# Shaping a nanobody against a Fic/DOC family protein

The starting design is a 118-residue nanobody that sits with all three of its CDR loops against a Fic/DOC family protein from Pseudomonadota. Every structure and binding outcome here is a computer prediction rather than a measurement.

Target sequence, possibly one domain of the protein: MASLITADRKRLLAPPKAGPISYRLFELLPMMPRFSVEHVRQRLETTFPTANAAVNLLEDLGILAELTGQKKNRVYSYQAYVELLSR

Starting nanobody: QVQLVESGGGLVRPGGSLRLSCAASGSIFRIYMMGWYRQAPGKQRELVARITTSGRTKYADSVKGRFTISRDNAKNAVYLQMNSLKPEDTAVYYCNAQVPSPYSQSYWGQGTQVTVSS

Modelled complex:
């Protein structure tokens, strides 16, 4: 688990620099590994566009996956972390 | 283990169209980020298009407006619709699947040749 999070943090920290909400979201993931963008907005006390951009960045990096395949009621997961926990 | 098989390549005249298909076998396709890359002789492999697990797409500037990536999770397939083809699109096209972390593990198909020529 520590090596997973360390490797993923290194990828997030690599240039180009991400916004601060993206870093805060990443550090929240072990405590909230499945969530909606609205959960991010509420928990990090930000705007929906900022929360959505942070989620999109982490998805682009391969850290998050969307689980439902739907356009509404999307659920995002730190899937590699969840799979390690289920072992 | 994921195996990827491309099809749909061929010879086409400039201005023509082709549709590439990539069939995936093995694990859960829905959680993979899928992409198409291409490599012309003497050049490095470059991203053409990719589609995230949420369906967001990204395209190389050289193909925007002409190419469309899509996925069908029920069929475990990803597609590349290529319109208005140009000679500079000539390359071997590779399907790629990137699993979610920890190691950004990627799977590659064997490639399908696309040749755009008079």
């Amino acid at each position: 688990m520590a090596s997973l999070i360390t490797a993923d943090r290194k990828r997030l920290l690599a240039p180009p620099k991400a916004g601060p909400i993206s870093y805060r979201l990443f550090e929240l993931l072990p405590m909230m590994p499945r969530f909606s963008v609205e959960h991010v907005r509420q928990r990090l006390e930000t705007t929906f566009p900022t929360a959505n951009a942070a989620v999109n960045l982490l998805e682009d990096l391969g850290i998050l996956a969307e689980l439902t395949g739907q356009k509404k009621n999307r659920v995002y997961s730190y899937q590699a972390y969840v799979e390690l926990l289920s072992r | 283990q994921v195996q990827l098989v491309e099809s749909g390549g061929g010879l086409v005249r400039p201005g023509g169209s082709l549709r590439l298909s990539c069939a995936a076998s093995g694990s859960i396709f829905r959680i993979y980020m899928m992409g198409w890359y291409r490599q012309a002789p003497g050049k490095q492999r470059e991203l053409v298009a990719r589609i995230t697990t949420s369906g967001r797409t990204k395209y190389a500037d050289s193909v925007k407006g002409r190419f469309t990536i899509s996925r069908d999770n029920a069929k475990n397939a990803v597609y590349l619709q290529m319109n208005s083809l140009k000679p500079e699109d000539t390359a071997v096209y590779y399907c790629n699947a990137q699993v979610p972390s920890p190691y950004s593990q990627s799977y590659w198909g064997q490639g399908t040749q696309v040749t755009v020529s008079s």

Residues are numbered sequentially along each chain, without an antibody numbering scheme. CDR2 meets an acidic helix carrying the target's Glu59 and Asp60. CDR1 lies along the target loop at Ala65 and Leu67, and CDR3 rests on the helix bearing Gln79 and Ala80.

Each round alters the current lead, the best design so far, and its swaps carry forward only if the variant takes the lead.

## Round 1: T52W

Thr52 in CDR2 touches and hydrogen-bonds to the target's Glu59. Is predicted binding gained or reduced with T52W?

Greatly reduced, with no reliable placement on the target. Tryptophan removes the hydroxyl and probably crowds a close polar contact.

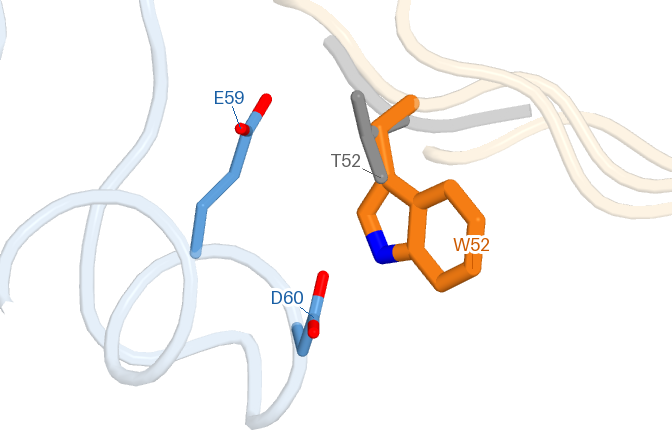
T52W beside the target's Glu59 and Asp60, with the old side chain gray, the new one orange and target residues blue. Dashes in these pictures mark polar contacts in a single prediction; some don't hold up in repeat predictions, and the text doesn't count them.

## Round 2: I31N+T53N

Ile31 in CDR1 rests against the target's Ala65. Thr53 in CDR2 touches the target's Ala65 and Glu66, and hydrogen-bonds to Glu59 and the Glu66 backbone. What is the net effect of I31N+T53N on modelled binding?

A large loss, leaving the docking uncertain. Asparagine may give up a hydrophobic contact at 31, fit poorly at 53, or both.

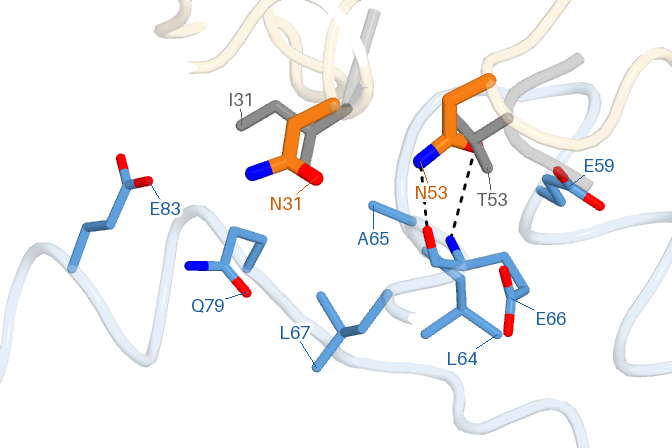
I31N+T53N near the target's Glu59, Ala65, Glu66 and Leu67.

## Round 3: T53Y+Q98Y

Thr53 links the target's Glu59 and Glu66, while Gln98 in CDR3 has no lasting contact. Is T53Y+Q98Y expected to bind more strongly or more weakly?

Much more weakly, and no dependable pose emerges. A ring may be too large for position 53, though Tyr98 could also contribute.

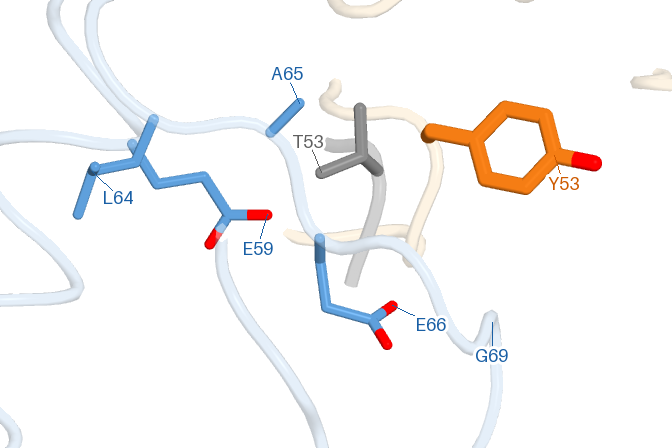
T53Y near the target's Glu59, Ala65 and Glu66.

## Round 4: R56Q

Arg56 in CDR2 forms salt bridges with the target's Glu59 and Asp60 and hydrogen-bonds to its Asn56. Is R56Q harmful or helpful to the predicted complex?

Very harmful, with no clear docking. Glutamine can hydrogen-bond, but it is shorter and uncharged, so this acidic patch probably needs arginine's reach and charged tip.

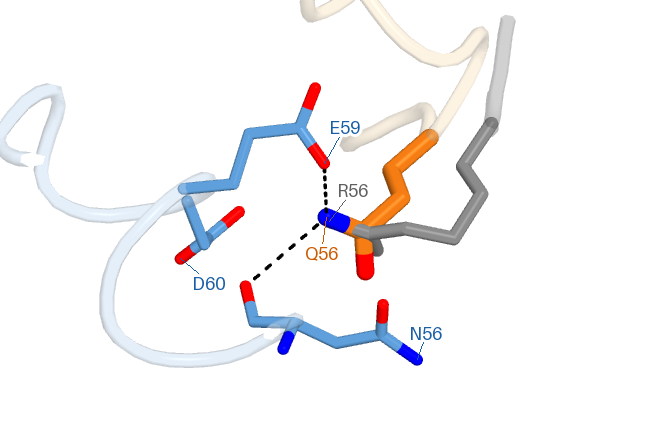
R56Q beside the target's Asn56, Glu59 and Asp60.

## Round 5: Y103P+S104G

Neither Tyr103 nor Ser104 in CDR3 keeps steady contact with the target. Is computed binding gained or reduced with Y103P+S104G?

Neither; it is about the same, and the lead stays. Pro103 just grazes the target's Arg11 and Gly104 holds nothing, so little seems to change at the interface.

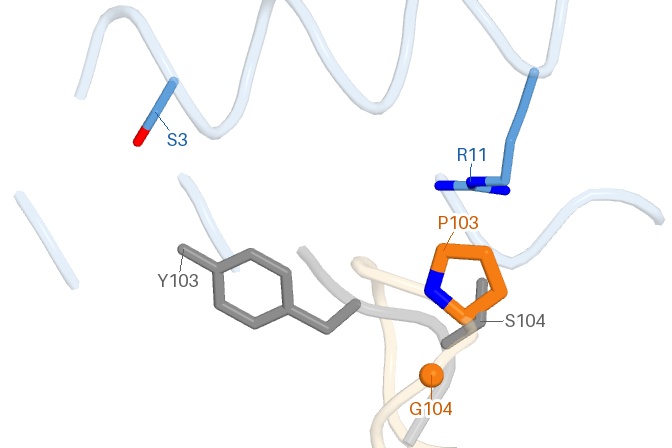
Y103P+S104G with the target's Ser3 and Arg11.

## Round 6: R50I+S54M

In CDR2, Arg50 forms a salt bridge with the target's Asp60. Ser54 touches the target's Glu66 and hydrogen-bonds to Glu59, while its backbone bonds to Glu59 and Arg74. What does R50I+S54M do to predicted binding overall?

It causes a large loss, and the pose becomes doubtful. Isoleucine cannot form the salt bridge, and methionine may crowd the loop.

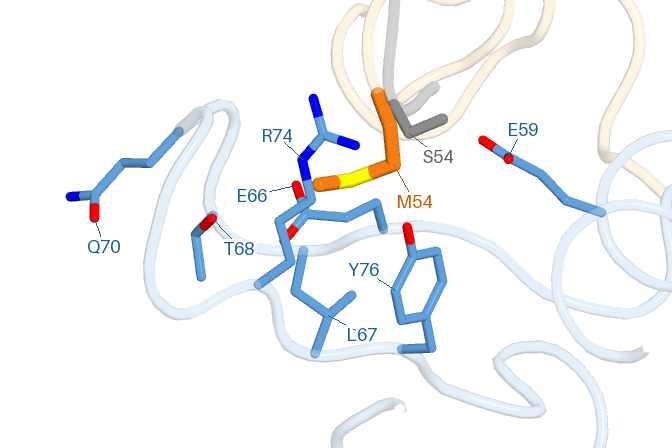
S54M overlaid on the lead's pose, near the target's Glu59, Glu66 and Arg74.

## Round 7: R56T+P100T

Arg56 pairs with the target's two helix acids, and Pro100 in CDR3 leans on the target's Gln79. Which word fits the modelled binding of R56T+P100T: stronger or weaker?

Weaker, by far, with no settled placement. Losing arginine could suffice, as round 4 suggests, so the effect of Thr100 is unknown.

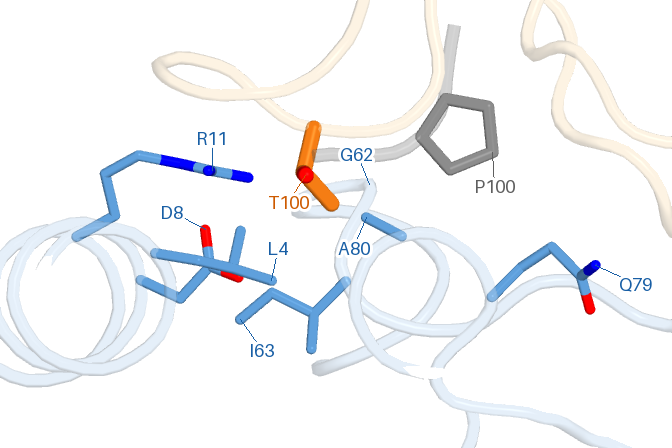
P100T near the target's Gln79 and Ala80.

## Round 8: Q98Y+S104N

Gln98 and Ser104, both in CDR3, have no persistent target partners. Is Q98Y+S104N predicted to harm or help the complex?

To harm it severely, leaving no trustworthy pose. The contacts do not explain this; an altered CDR3 shape is one possibility.

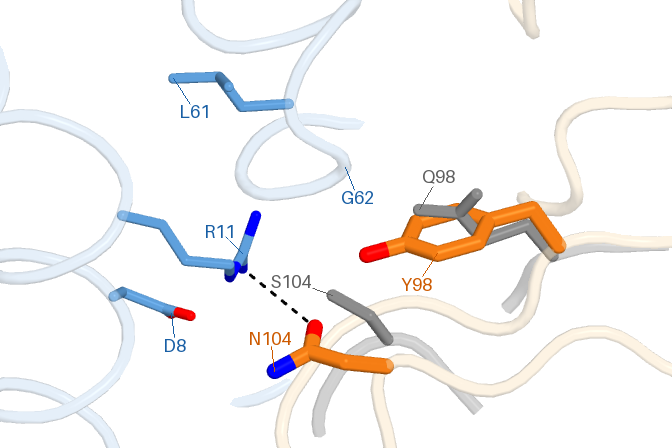
Q98Y+S104N with the target's Asp8, Arg11, Leu61 and Gly62.

## Round 9: R56T+S104V

Arg56 engages the target's Asn56, Glu59 and Asp60, while Ser104 holds nothing steadily. Is expected binding gained or reduced with R56T+S104V?

Reduced, though less sharply than in round 7, and the docking is again unresolved. Threonine's inability to form salt bridges is a likely cause, but Val104 is not tested alone.

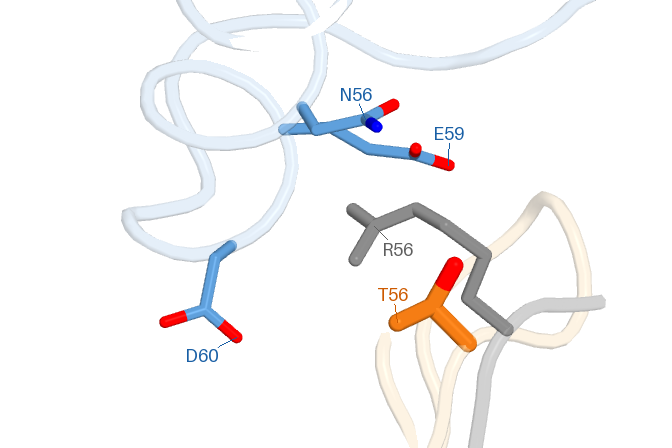
R56T beside the target's Asn56, Glu59 and Asp60.

## Round 10: R30Y+T52S

Arg30 in CDR1 lies against the target's Leu67 and hydrogen-bonds to its backbone. Thr52 bonds to the target's Glu59. What is the net effect of R30Y+T52S on computed binding?

A large loss, without a credible pose. Tyrosine may miss the backbone bond, and serine, though it keeps a hydroxyl, lacks a methyl that may aid packing.

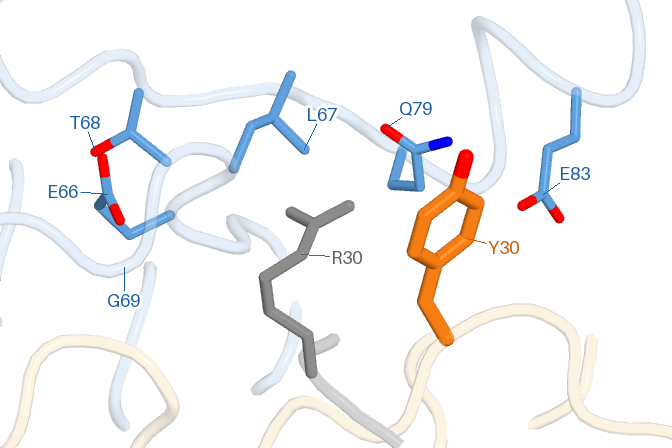
R30Y overlaid on the lead's pose, near the target's Glu66, Leu67 and Thr68.

## Round 11: M33A+S104G

Met33 in CDR1 only brushes the target's Glu59 and Asp60, and Ser104 has no regular contact. Is the predicted binding of M33A+S104G stronger or weaker?

Far weaker, with the placement in doubt. Gly104 is tolerated alongside Pro103 in round 5, so suspicion falls on losing Met33, which may support neighbouring binder residues.

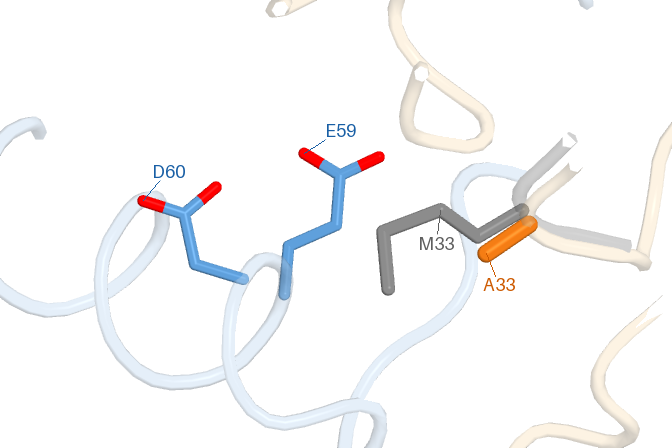
M33A beside the target's Glu59 and Asp60.

## Round 12: I31N+R50K

Ile31 touches the target's Ala65, and Arg50 pairs with its Asp60. Is I31N+R50K harmful or helpful to the modelled complex?

Harmful, and no firm pose results. Lysine keeps the charge but lacks arginine's forked hydrogen-bonding tip, while Asn31 again replaces a hydrophobic side chain. Either could be responsible.

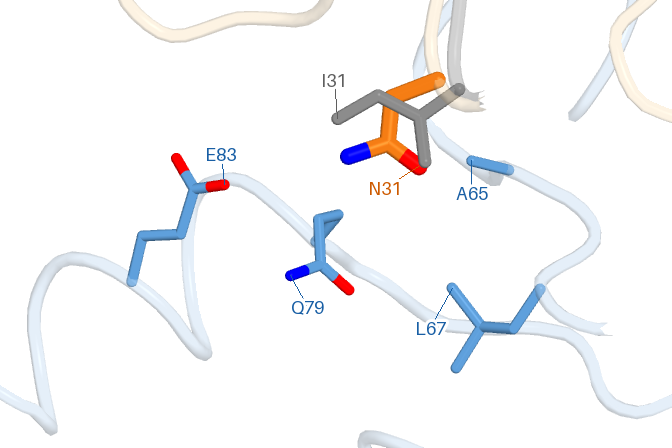
I31N near the target's Ala65, Leu67 and Gln79.

## Round 13: T53S

Thr53 hydrogen-bonds to the target's Glu59 and Glu66 backbone, and presses against Ala65 and Glu66. Is predicted binding gained or reduced with T53S?

Gained, and this becomes the current lead. Ser53 keeps hydrogen bonds to both partners but sheds the packing and its own backbone bond to Glu59.

Elsewhere, Arg30 now touches the target's Gly69, Ile31 its Leu67 and Arg56 its Asp60, although Arg56 loses its hydrogen bonds to the target's Asn56 and its Glu59 salt bridge. Removing a methyl probably lets the loops settle more comfortably.

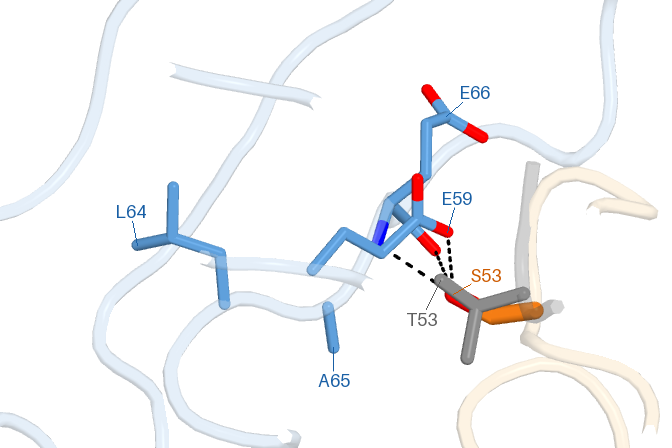
T53S near the target's Glu59, Ala65 and Glu66.

## Round 14: S54G+Y103D

Ser54 bonds to the target's Glu59 and Arg74 and touches Glu66. In the current lead, Tyr103 rests against the target's Arg87. What is the net effect of S54G+Y103D on expected binding?

A gain, and both swaps join the lead. Gly54 keeps the backbone bonds to Glu59 and Arg74, while Asp103 forms a salt bridge with Arg87. Arg56 now touches the target's Glu59 and Pro102 its Arg87, but Ser53 loses its Glu59 bond.

The new charge pair may help, as may glycine's flexibility; this round cannot separate them.

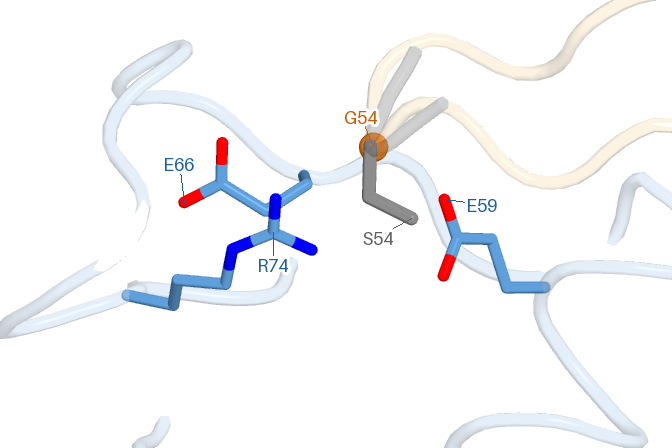
S54G near the target's Glu59, Glu66 and Arg74.

## Round 15: R56Y+P100I

Arg56 lies across the target's Asn56, Glu59 and Asp60, with a salt bridge to Asp60. Pro100 meets the target's Gln79. Is R56Y+P100I predicted to bind more strongly or more weakly?

Much more weakly, with no convincing docking. Tyrosine offers the acids no positive charge, and isoleucine may loosen a loop that proline stiffens.

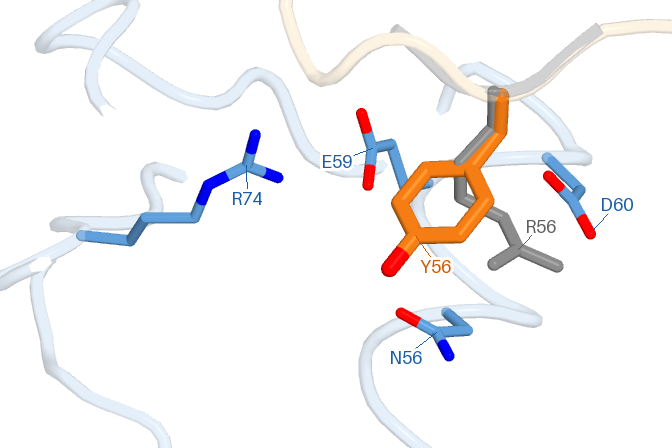
R56Y overlaid on the lead's pose, near the target's Asn56, Glu59 and Asp60.

## Round 16: I28T+I31L

In CDR1, Ile28 has no stable target contact, and Ile31 sits against the target's Leu67. Is I28T+I31L harmful or helpful to the computed complex?

Helpful, and the lead takes both swaps. Leu31 keeps the Leu67 contact and also reaches the target's Gln79, while Thr28 stays clear. Leucine's different branching may fill this space better, though an indirect effect of Thr28 remains possible.

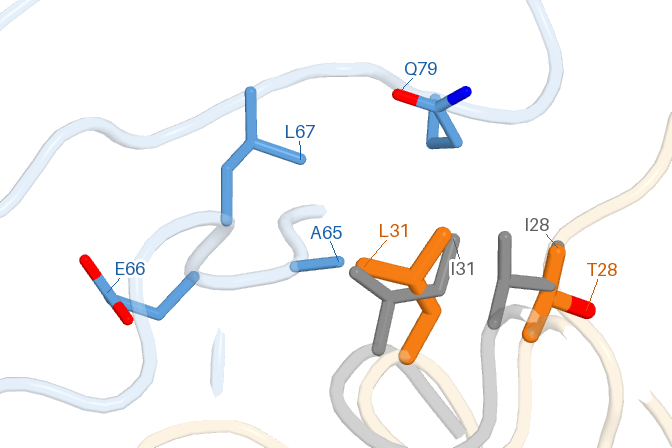
I28T+I31L with the target's Ala65, Leu67 and Gln79.

## Round 17: S53Y+R56K

Ser53 hydrogen-bonds to the target's Glu66 backbone, and Arg56 pairs with its Asp60. Is modelled binding gained or reduced with S53Y+R56K?

Greatly reduced, and the nanobody shifts. Tyr53 meets the target's Thr68 and Gly69. Lys56 leaves Asp60 for a salt bridge with Glu59, hydrogen-bonds to the target's Asn56 and Tyr76, and touches Arg74.

Met33, Gly54 and Pro100 find new contacts, but Leu31 loses the target's Leu67, and Thr52 and Gly54 lose their bonds to Glu59. The new contacts seem a poor trade for the original arrangement.

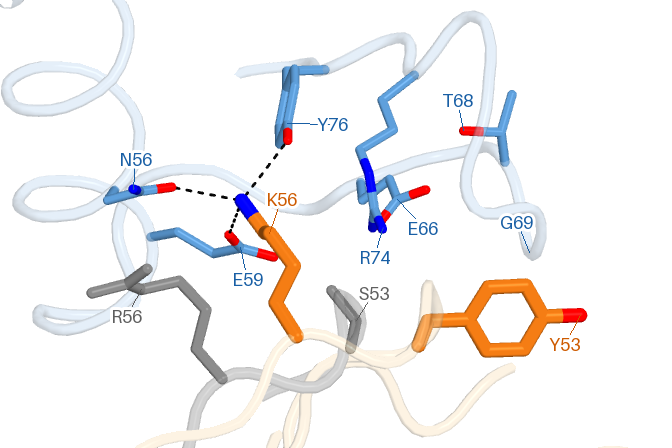
S53Y+R56K near the target's Asn56, Glu59, Thr68, Gly69, Arg74 and Tyr76.

## The resulting design

The best design is the round 16 lead, carrying I28T+I31L+T53S+S54G+Y103D. It is predicted to bind far better than the start, with a confidently modelled interface.

Its sequence: QVQLVESGGGLVRPGGSLRLSCAASGSTFRLYMMGWYRQAPGKQRELVARITSGGRTKYADSVKGRFTISRDNAKNAVYLQMNSLKPEDTAVYYCNAQVPSPDSQSYWGQGTQVTVSS

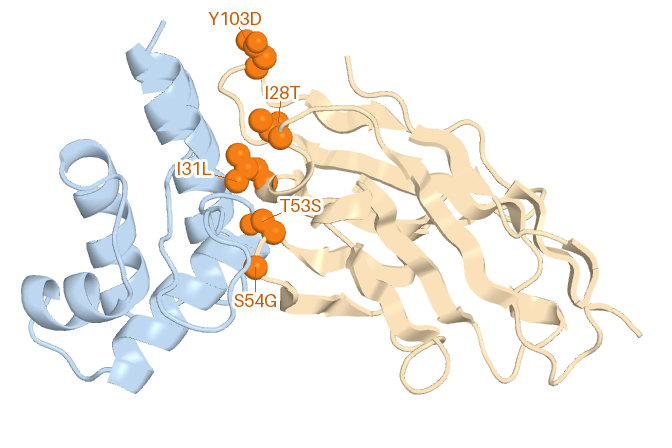
The whole final complex, with the target pale blue, the binder pale orange and side chains that differ from the start as orange spheres.

## What this target wants

The predictions favor a CDR2 that answers the target's acidic helix, with Arg50 and Arg56 pairing with Asp60 and Thr52 hydrogen-bonding to Glu59. They also favor small residues next door: Ser53 bonds to the target's Glu66 backbone, and Gly54 uses its own backbone to reach Glu59 and Arg74.

In CDR1, the favored design has Arg30 bonding to the target's Leu67 backbone and a hydrophobic Leu31 between Leu67 and Gln79. In CDR3, Pro100 meets the target's Gln79, Pro102 covers Ala80, Glu83, Leu84 and Arg87, and an acidic Asp103 pairs with Arg87.

The predictions most directly discourage tryptophan at binder position 52 and glutamine at 56, and every other variant lacking Arg56 also fares worse. Paired swaps give less certain warnings against larger residues at 53 or 54, asparagine at 31, tyrosine at 98, and replacing Arg30, Met33 or Arg50.